Building a predicted binder for an Hsp90 ATPase activator homolog

On one face of this target, a phenylalanine on a helix offers its ring to whatever docks there. It is the most distinctive feature of the site, because a nonpolar ring gives a binder something to pack against but little to hydrogen-bond with. The target is activator of Hsp90 ATPase homolog 1-like protein from Actinomycetes, and the binder is a small helical protein of 85 residues. All structures here were modelled, and whether a substitution helped, hurt or made no difference was also judged by computation, not in the laboratory.

Target sequence: MNAGTGPETRAHAAGSPDSAGQSSSPPGAGVTDGDRYVASRTVDAAPSAVFALLADPARHHETEPTDWVRSALEPDPAPLTAVGQVFGIEMFHENAGGRYEMHNRVITLDPGRTIAWEPGQHGHDGELGTGGWTWRYDLAPEDERTRVTLIYDWSAVSEPMRERFGLPPVPLSFLDESLAALEKAVTAGPRPVA
Starting binder sequence: SEEELAIEGLKGLARFLENSPNATPEETYRVFYEILKRVSFEILSEVARKRPELYEAFMYVFPYVEPSQYSKIVERLKEEDRRAQ

Co-folded model of the target and the binder:
């Protein structure tokens, strides 16, 4: 699960998709597609292995290249198995004053094929409010490997929020870097205790 | 108290959102920056969970806590504060 970018790449704009679409794309070359960023990478693991990693909130910190996503709030979280599950992640960002919590609701889950969630914050009645953007992974088998497509979608973000905040908050390159981190994590296997 | 600062910050944000529908990202991030240098996102979230009338405004703070396009804006605001000290 990826809920944003790391601190150092300050690209305020997504890459330019217009010219990239005319050449053979290297693995991990992301594009802008309307109100979403889309990046793909073929990883050297079976779809079930990739899915198992993505369904494990304890391993989400391994799926992005920065210090933004940290540990699961639950110390030994159950795997994600159903739409509607909410999982908590410890996050870090200097602009937030350091650590904070993000609570993500699973909105799509098709084992071995797709998982997606929307980041949110709880209100007074325990209901989860969301900002309207989502993260999604689509998995397609390619022989013994997996073509992983990562999508950051802000099409449901309200017009006032879009206009006042400008472009999406993460740079497009973050998706490419996250997919590279995911491949490293899934091919190395579960990380031993330090 | 941090709770009082959070309440005041979120009330101010709500007024800004209502009165400045055409604000630029720079203007909006300045408002967030001024709030967040006094009280953390974590405290804002705790207050918003207890006060439904402030929760909507709080939900607009999300983009500010993602590492992103406004790093340059935030760094400039921090530099302005250092020079003013």
């Amino acid at each position: 699960m990826n809920a944003g970018t790391g601190p150092e790449t300050r690209a305020h704009a997504a890459g330019s998709p217009d010219s990239a679409g005319q050449s053979s794309s290297p693995p991990g070359a992301g594009v802008t597609d309307g109100d979403r960023y889309v990046a793909s990478r073929t990883v050297d693991a079976a779809p079930s292995a990739v899915f198992a990693l993505l369904a494990d909130p304890a391993r989400h910190h391994e799926t992005e290249p920065t210090d933004w996503v940290r540990s699961a709030l639950e110390p030994d979280p159950a795997p994600l198995t159903a739409v509607g599950q909410v999982f908590g992640i410890e996050m870090f960002h200097e602009n937030a004053g350091g650590r904070y919590e993000m609570h993500n609701r699973v909105i799509t889950l098709d084992p071995g094929r797709t998982i997606a969630w929307e980041p949110g914050q709880h209100g007074h009645d325990g209901e989860l409010g969301t900002g309207g953007w989502t993260w999604r992974y689509d998995l397609a088998p390619e022989d013994e490997r997996t073509r992983v497509t990562l999508i950051y979608d802000w099409s449901a973000v309200s017009e006032p929020m879009r206009e006042r905040f400008g472009l999406p908050p993460v740079p497009l390159s973050f998706l490419d870097e996250s997919l590279a981190a995911l491949e490293k994590a899934v091919t190395a296997g579960p990380r031993p205790v330090a | 108290s941090e709770e009082e600062l959070a309440i005041e910050g979120l009330k101010g944000l709500a007024r800004f959102l209502e009165n400045s529908p055409n604000a630029t990202p720079e203007e909006t991030y300045r408002v967030f920056y001024e709030i967040l240098k006094r009280v953390s996102f974590e405290i804002l979230s705790e207050v918003a969970r207890k006060r439904p009338e402030l929760y909507e405004a709080f939900m607009y703070v999300f983009p500010y806590v993602e590492p992103s396009q406004y790093s340059k804006i935030v760094e400039r605001l921090k530099e302005e504060d250092r020079r003013a000290q």

The ring belongs to target Phe165. In the starting model, binder residues Pro25, Thr28, Tyr29 and Phe32 on helix 2 packed against it, as did Tyr60 and Pro63 on helix 4. Elsewhere, binder Glu42 formed a salt bridge with target Arg99, and binder Lys78 formed one with target Glu94. Each variant below was built from the best design so far, and its substitutions were kept only if the whole variant was predicted to be better.

The effect of Phe62His + Tyr70Phe on binding was strongly negative, by prediction. Both positions lie on binder helix 4. Phe62 had packed on target Met102, Gly120, Gln121 and Trp133, while Tyr70 had no steady contact. The variant's own interface could not be modelled reliably. Histidine is smaller and more polar than phenylalanine, so it may have suited this largely nonpolar patch less well, though the pair was tested together. The starting design remained the best.

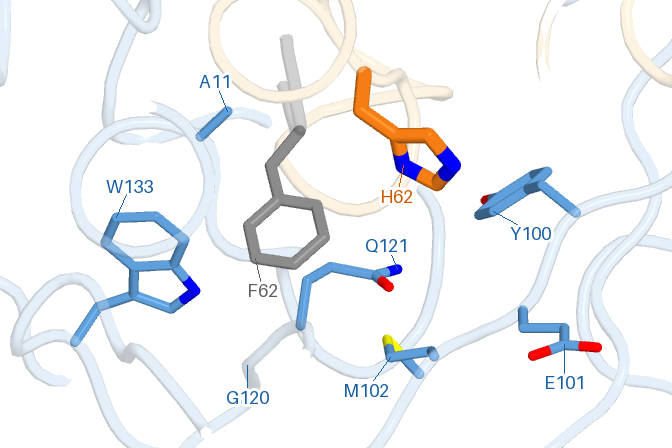
Phe62His, with the old side chain in gray, the new one in orange, and target residues including Met102, Gln121 and Trp133 in blue. Each close-up shows one of several predicted models, with close polar atoms joined by dashes; the text follows the consensus of the predictions, so the two can differ.

Tried next was Phe58Tyr + Pro63Phe; binding dropped sharply, per model. On helix 4 of the binder, Phe58 had packed on target Gln121 and Pro63 on target Phe165. No dependable placement emerged for either new side chain, so the contacts do not explain the loss or say which substitution caused it. Both were set aside.

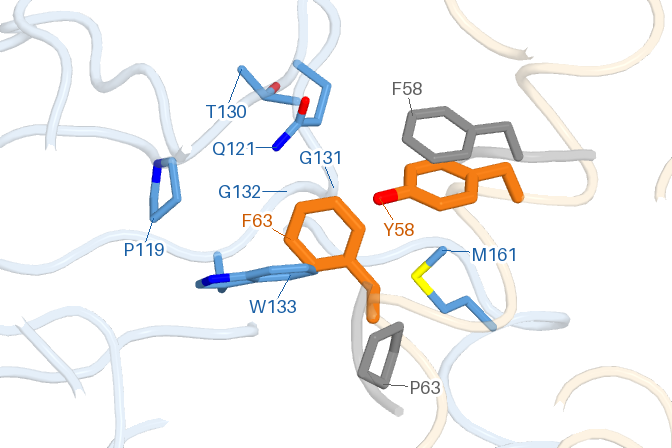
Pro63Phe and Phe58Tyr, with the variant laid onto the earlier design's pose, near target residues including Gln121, Trp133 and Met161.

Should Ala23Ser + Pro63Asn have been adopted, the target would have been held much more weakly, the model predicted. Position 23, in a binder loop, went from a faint touch on target Arg164 to an equally faint one on target Thr5. Asn63 still packed on target Phe165, but the binder as a whole settled in a different pose. A polar asparagine probably offers an aromatic ring less than a nonpolar side chain does. The best design so far was unchanged.

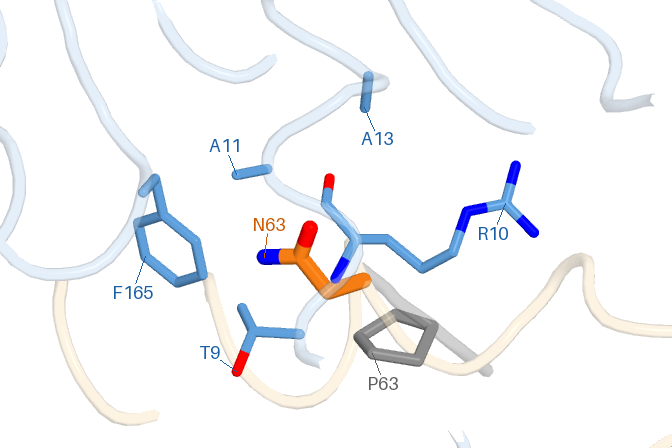
Pro63Asn, with the old binder laid onto the new pose, near target residues including Thr9, Arg10 and Phe165.

The effect of Tyr29Asp + Pro63Trp on binding was, by prediction, strongly negative. Tyr29 on binder helix 2 had done two jobs at target Phe165: its side chain hydrogen-bonded to the backbone there, and it packed on the residue. Pro63 had packed on the same phenylalanine. The new contacts could not be assigned with any certainty. Aspartate has no ring and carries a charge, which may have cost the packing, but tryptophan's share is unknown. Neither substitution was kept.

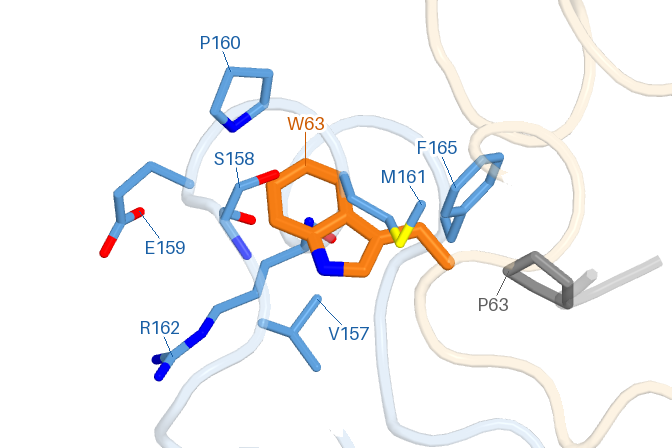
Pro63Trp, with the variant laid onto the earlier design's pose, near target residues including Val157, Met161 and Phe165.

Tried after that was Pro25Ile + Phe62His + Pro67Leu; binding fell heavily, per model. Pro25, on binder helix 2, had packed on target Arg164 and Phe165, and Pro67, on helix 4, on target His93. Phe62 had filled the patch around target Met102 and Trp133. The model gave no trustworthy view of the replacements. Phe62His had now appeared in two poor variants, which made it a suspect but not a proven cause. The starting design still led.

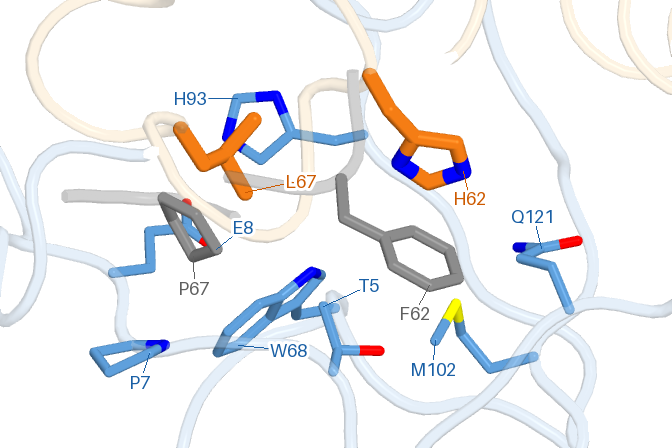
Phe62His and Pro67Leu, near target residues including Trp68, His93, Met102 and Gln121.

Should Phe62Arg + Tyr64Phe have been adopted, the target would have been held far more weakly, according to the prediction. Phe62 had its broad packing on target Met102, Gly120, Gln121 and Trp133, whereas Tyr64, also on binder helix 4, only grazed target Asn95. The altered interface was too uncertain to read. A likely factor is that arginine put a positive charge where a nonpolar ring had been. The variant was dropped.

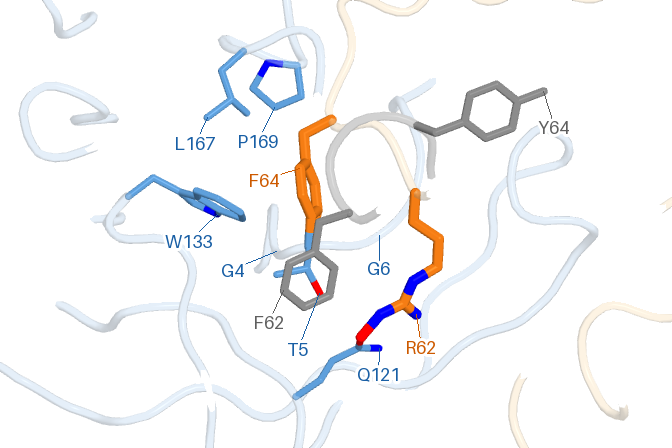
Phe62Arg and Tyr64Phe, near target residues including Gln121, Trp133 and Pro169.

The effect of Leu17Tyr + Leu36Tyr + Met59Arg on binding was predicted to be strongly negative. Leu17 on binder helix 1 had packed on target Arg164 and hydrogen-bonded to it through its own backbone. Leu36 on helix 2 had lightly touched target Asn95, and Met59 on helix 4 had packed on target Gly129 and Thr130. With three changes and no reliable new contacts, the blame cannot be divided. The best design so far stayed in place.

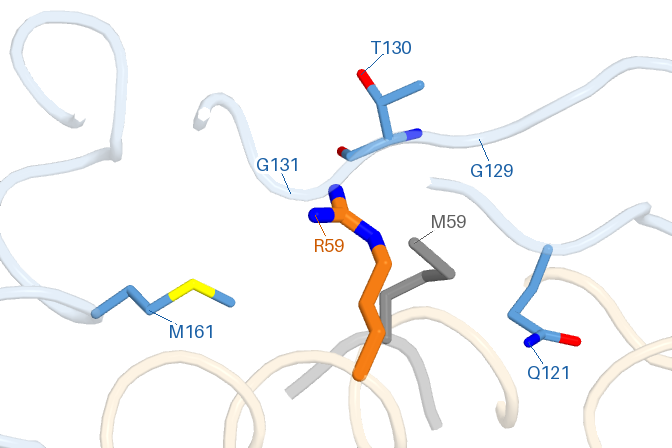
Met59Arg, with the variant laid onto the earlier design's pose, near target residues including Gly129, Thr130 and Met161.

Tried together were Leu36Tyr + Glu66Asp + Val74Leu; binding dropped greatly, per model. Tyr36 gained a hydrogen bond to the backbone of target Asn95 and Ala96 and packed on Asn95. On binder helix 4, however, Glu66 had packed on target Trp68 and hydrogen-bonded to target Trp133, while Asp66 only brushed target Tyr100. Position 74, on helix 5, lost a slight touch on Asn95. The pose shifted, and binder Tyr29 lost its hydrogen bond at target Phe165. Aspartate has the same charge as glutamate but is shorter, which may explain its lost reach. None of the three was carried forward.

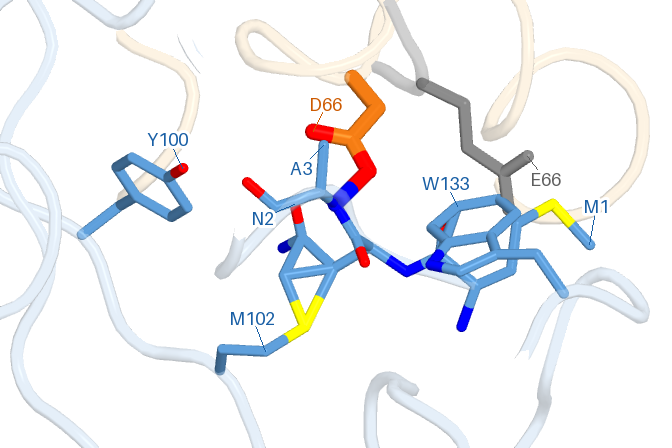
Glu66Asp, with the old binder laid onto the new pose, near target residues including Tyr100, Met102 and Trp133.

Should Phe58Leu + Phe62Val have been adopted, the target would have been held much more weakly, per the model. Phe58 had packed on target Gln121, and Phe62 on that residue together with target Met102, Gly120 and Trp133. Where the new side chains would sit remained unclear. Both replacements are nonpolar, so polarity cannot be the reason; the loss of aromatic bulk is a plausible one. The starting design was retained.

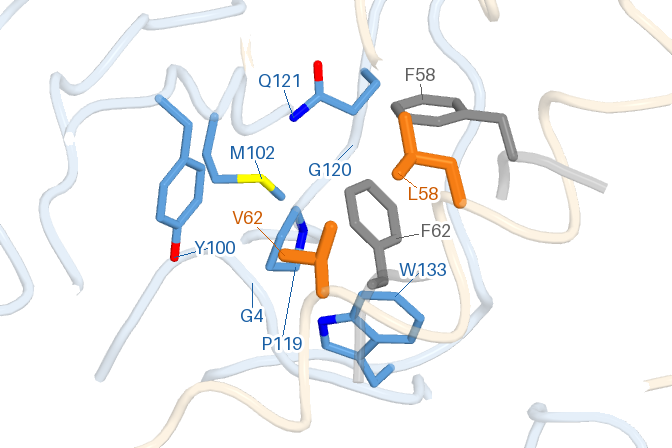
Phe62Val and Phe58Leu, near target residues including Met102, Gly120, Gln121 and Trp133.

The effect of Pro25Ile + Pro67Leu + Gln69Ala on binding was positive, by prediction, and this variant became the best design so far. Ile25 kept its packing on target Phe165 but not on Arg164. Leu67 moved from target His93 to target Phe165 and Pro169. Ala69, also on binder helix 4, packed on target Trp68, where glutamine had only skimmed nearby loop residues. Binder Glu66 lost its packing on Trp68. More nonpolar contact may account for the gain, which belongs to the three together. Two of them had failed earlier beside Phe62His, which deepens suspicion of that histidine, although Gln69Ala was also new here.

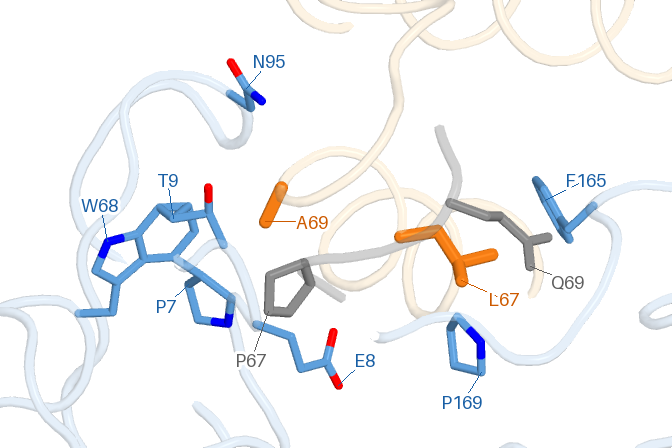
Gln69Ala and Pro67Leu, with the old binder laid onto the new pose, near target residues including Trp68, Phe165 and Pro169.

Tried on this improved design was Pro52Gln + Pro63Phe; binding rose, per model, and the variant became the new best. Gln52, on binder helix 4, still packed on target His124 and added a hydrogen bond to it. Position 63 had packed on target Trp133, Met161 and Phe165; phenylalanine kept all three and reached target Trp154 and Val157 as well. A larger aromatic side chain among nonpolar neighbors is a reasonable explanation, but the glutamine may have contributed. Pro63Phe had failed earlier beside Phe58Tyr, in a different background, so its value may depend on its surroundings.

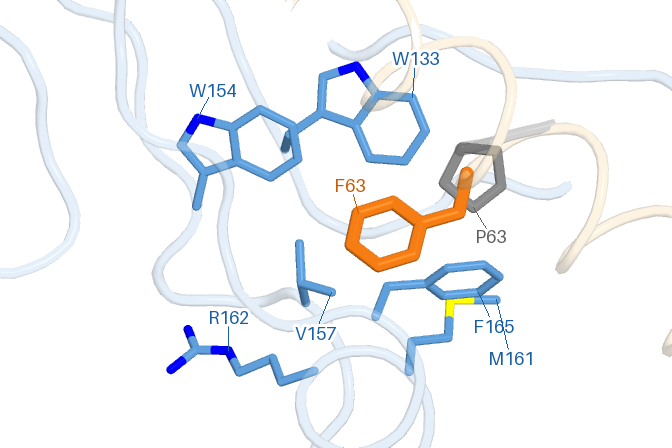
Pro63Phe, near target residues including Trp133, Trp154, Val157, Met161 and Phe165.

Should Phe32Arg + Ser45Thr + Ala69Leu have been adopted, the target would have been held far more weakly, the model predicted. Phe32 on binder helix 2 had packed on target Phe165, Ser45 on helix 3 had lightly touched target Gln121, and Ala69 had packed on target Trp68. The new arrangement could not be resolved. Replacing a ring with a charged arginine beside Phe165 is a likely contributor, but the other two cannot be cleared. All three were discarded.

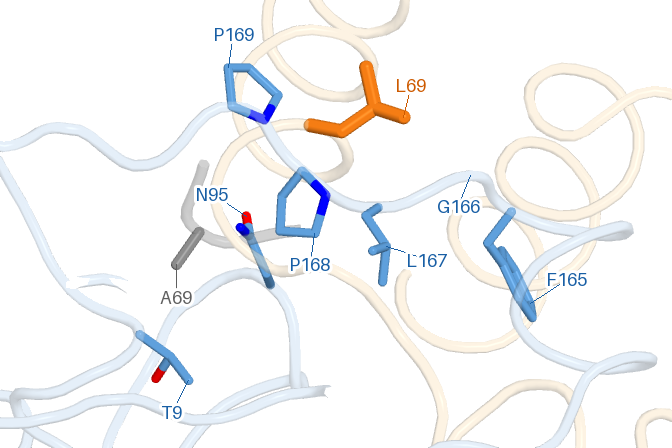
Ala69Leu, with the variant laid onto the earlier design's pose, near target residues including Phe165, Leu167 and Pro169.

The effect of Phe41Leu + Tyr55Phe + Tyr60Phe on binding was neutral, by prediction. Leu41, on binder helix 3, kept its backbone hydrogen bond with target Ala96 and its packing on Ala96 and Tyr100, but left Gln121. On helix 4, Phe55 lost hydrogen bonds to the backbone of target Gln121 and Gly129, yet packed on both. Phe60 extended its packing from target Met161 to Pro160 and Phe165. Added packing may have offset the lost hydrogen bonds. The previous best was kept.

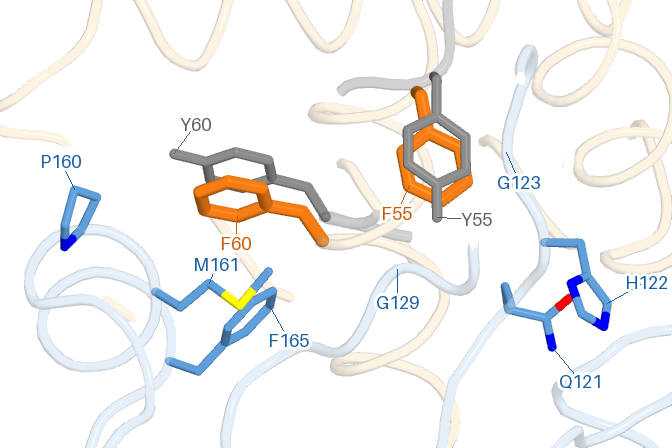
Tyr55Phe and Tyr60Phe, near target residues including Gln121, Gly129, Met161 and Phe165.

Tried then was Phe41Met + Glu66Asp; binding plunged, per model. Met41 preserved the backbone hydrogen bond with target Ala96 and the packing on Ala96 and Tyr100. Glu66 in the best design so far packed on target Thr9, Trp133 and Trp154 and hydrogen-bonded to Tyr152; Asp66 packed instead on target Thr5, Gly6 and Pro7. The pose shifted again, and binder Tyr29 lost both its hydrogen bond and its packing at target Phe165. Aspartate's shorter reach may again have mattered, but the pair was not separated. Neither change was adopted.

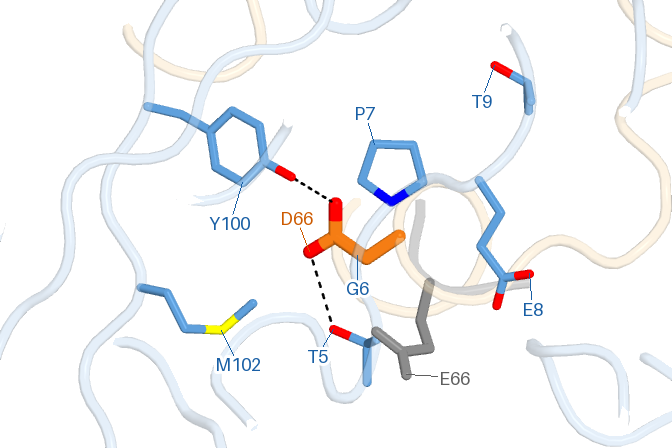
Glu66Asp, near target residues including Thr5, Pro7, Thr9 and Tyr100.

Should Ser20Asp + Gln52Glu have been adopted, the target would have been held equally tightly, according to the prediction. Asp20, in a binder loop, kept the backbone hydrogen bond to target Arg164, as expected of a contact that does not use the side chain. Glu52 lost the hydrogen bond to target His124 but still packed on it. That remaining packing may be why little changed. The best design so far stood.

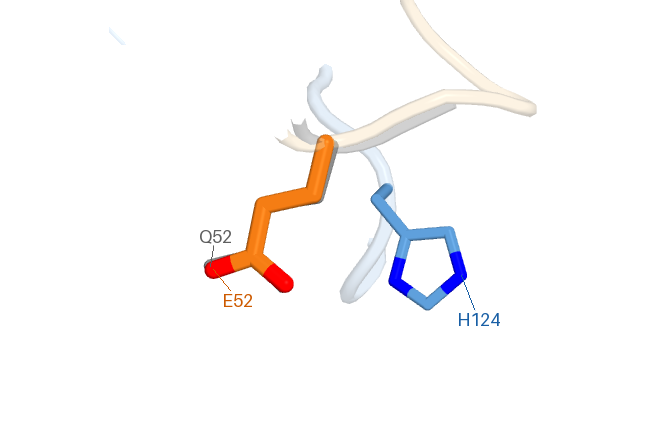
Gln52Glu, near target residue His124.

The effect of Leu17Tyr + Phe41Lys on binding was strongly negative, by prediction. Leu17 had packed on target Arg164, and Phe41 on target Ala96, Tyr100 and Gln121. No clear picture of the new contacts was available. Lysine exchanges a nonpolar ring for a charged chain, a probable handicap here, but Leu17Tyr had also been part of an earlier failure. The pair was rejected.

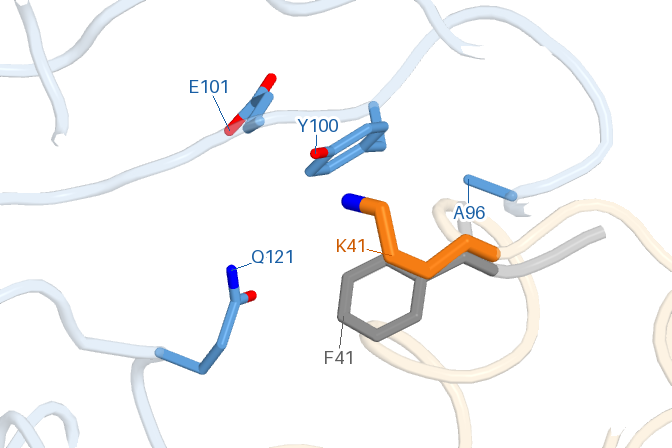
Phe41Lys, with the variant laid onto the earlier design's pose, near target residues Ala96, Tyr100, Glu101 and Gln121.

The overall best was therefore the variant that introduced Pro52Gln + Pro63Phe on top of Pro25Ile + Pro67Leu + Gln69Ala. It was predicted to bind far better than the starting design.

Final binder sequence: SEEELAIEGLKGLARFLENSPNATIEETYRVFYEILKRVSFEILSEVARKRQELYEAFMYVFFYVELSAYSKIVERLKEEDRRAQ

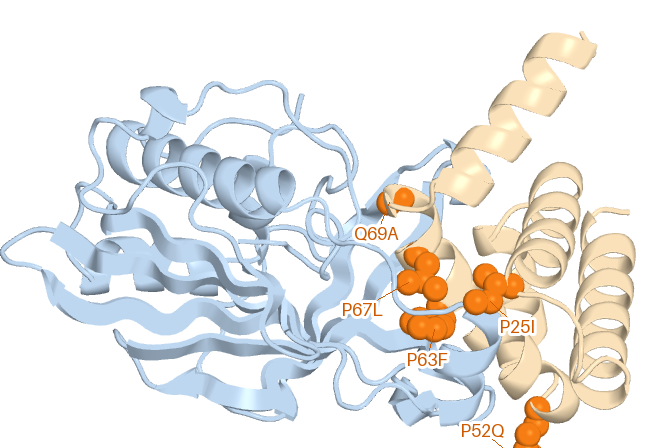
The whole final complex, with the target in pale blue, the binder in pale orange, and the side chains that differ from the start as orange spheres.

What the predictions favor, then, is a binder that surrounds target Phe165 with nonpolar and aromatic side chains: isoleucine at 25, tyrosine at 29, phenylalanine at 32 and 63, and leucine at 67. Phenylalanine at 62 looked important for the patch around target Met102, Gln121 and Trp133, since histidine, arginine and valine all appeared only in much weaker variants, though never alone. Phenylalanine at 58 also seems worth keeping, with the same caution. At 41, a nonpolar side chain appears suitable: leucine was tolerated, while lysine came with a large loss. Glutamate at 66 seems preferable to aspartate, which twice accompanied a shifted pose. Position 52 can apparently be glutamine or glutamate, and phenylalanine was tolerated at 55 and 60. The main things to avoid are charged or strongly polar replacements at the nonpolar contacts, and any assumption that a substitution will behave the same way in every background.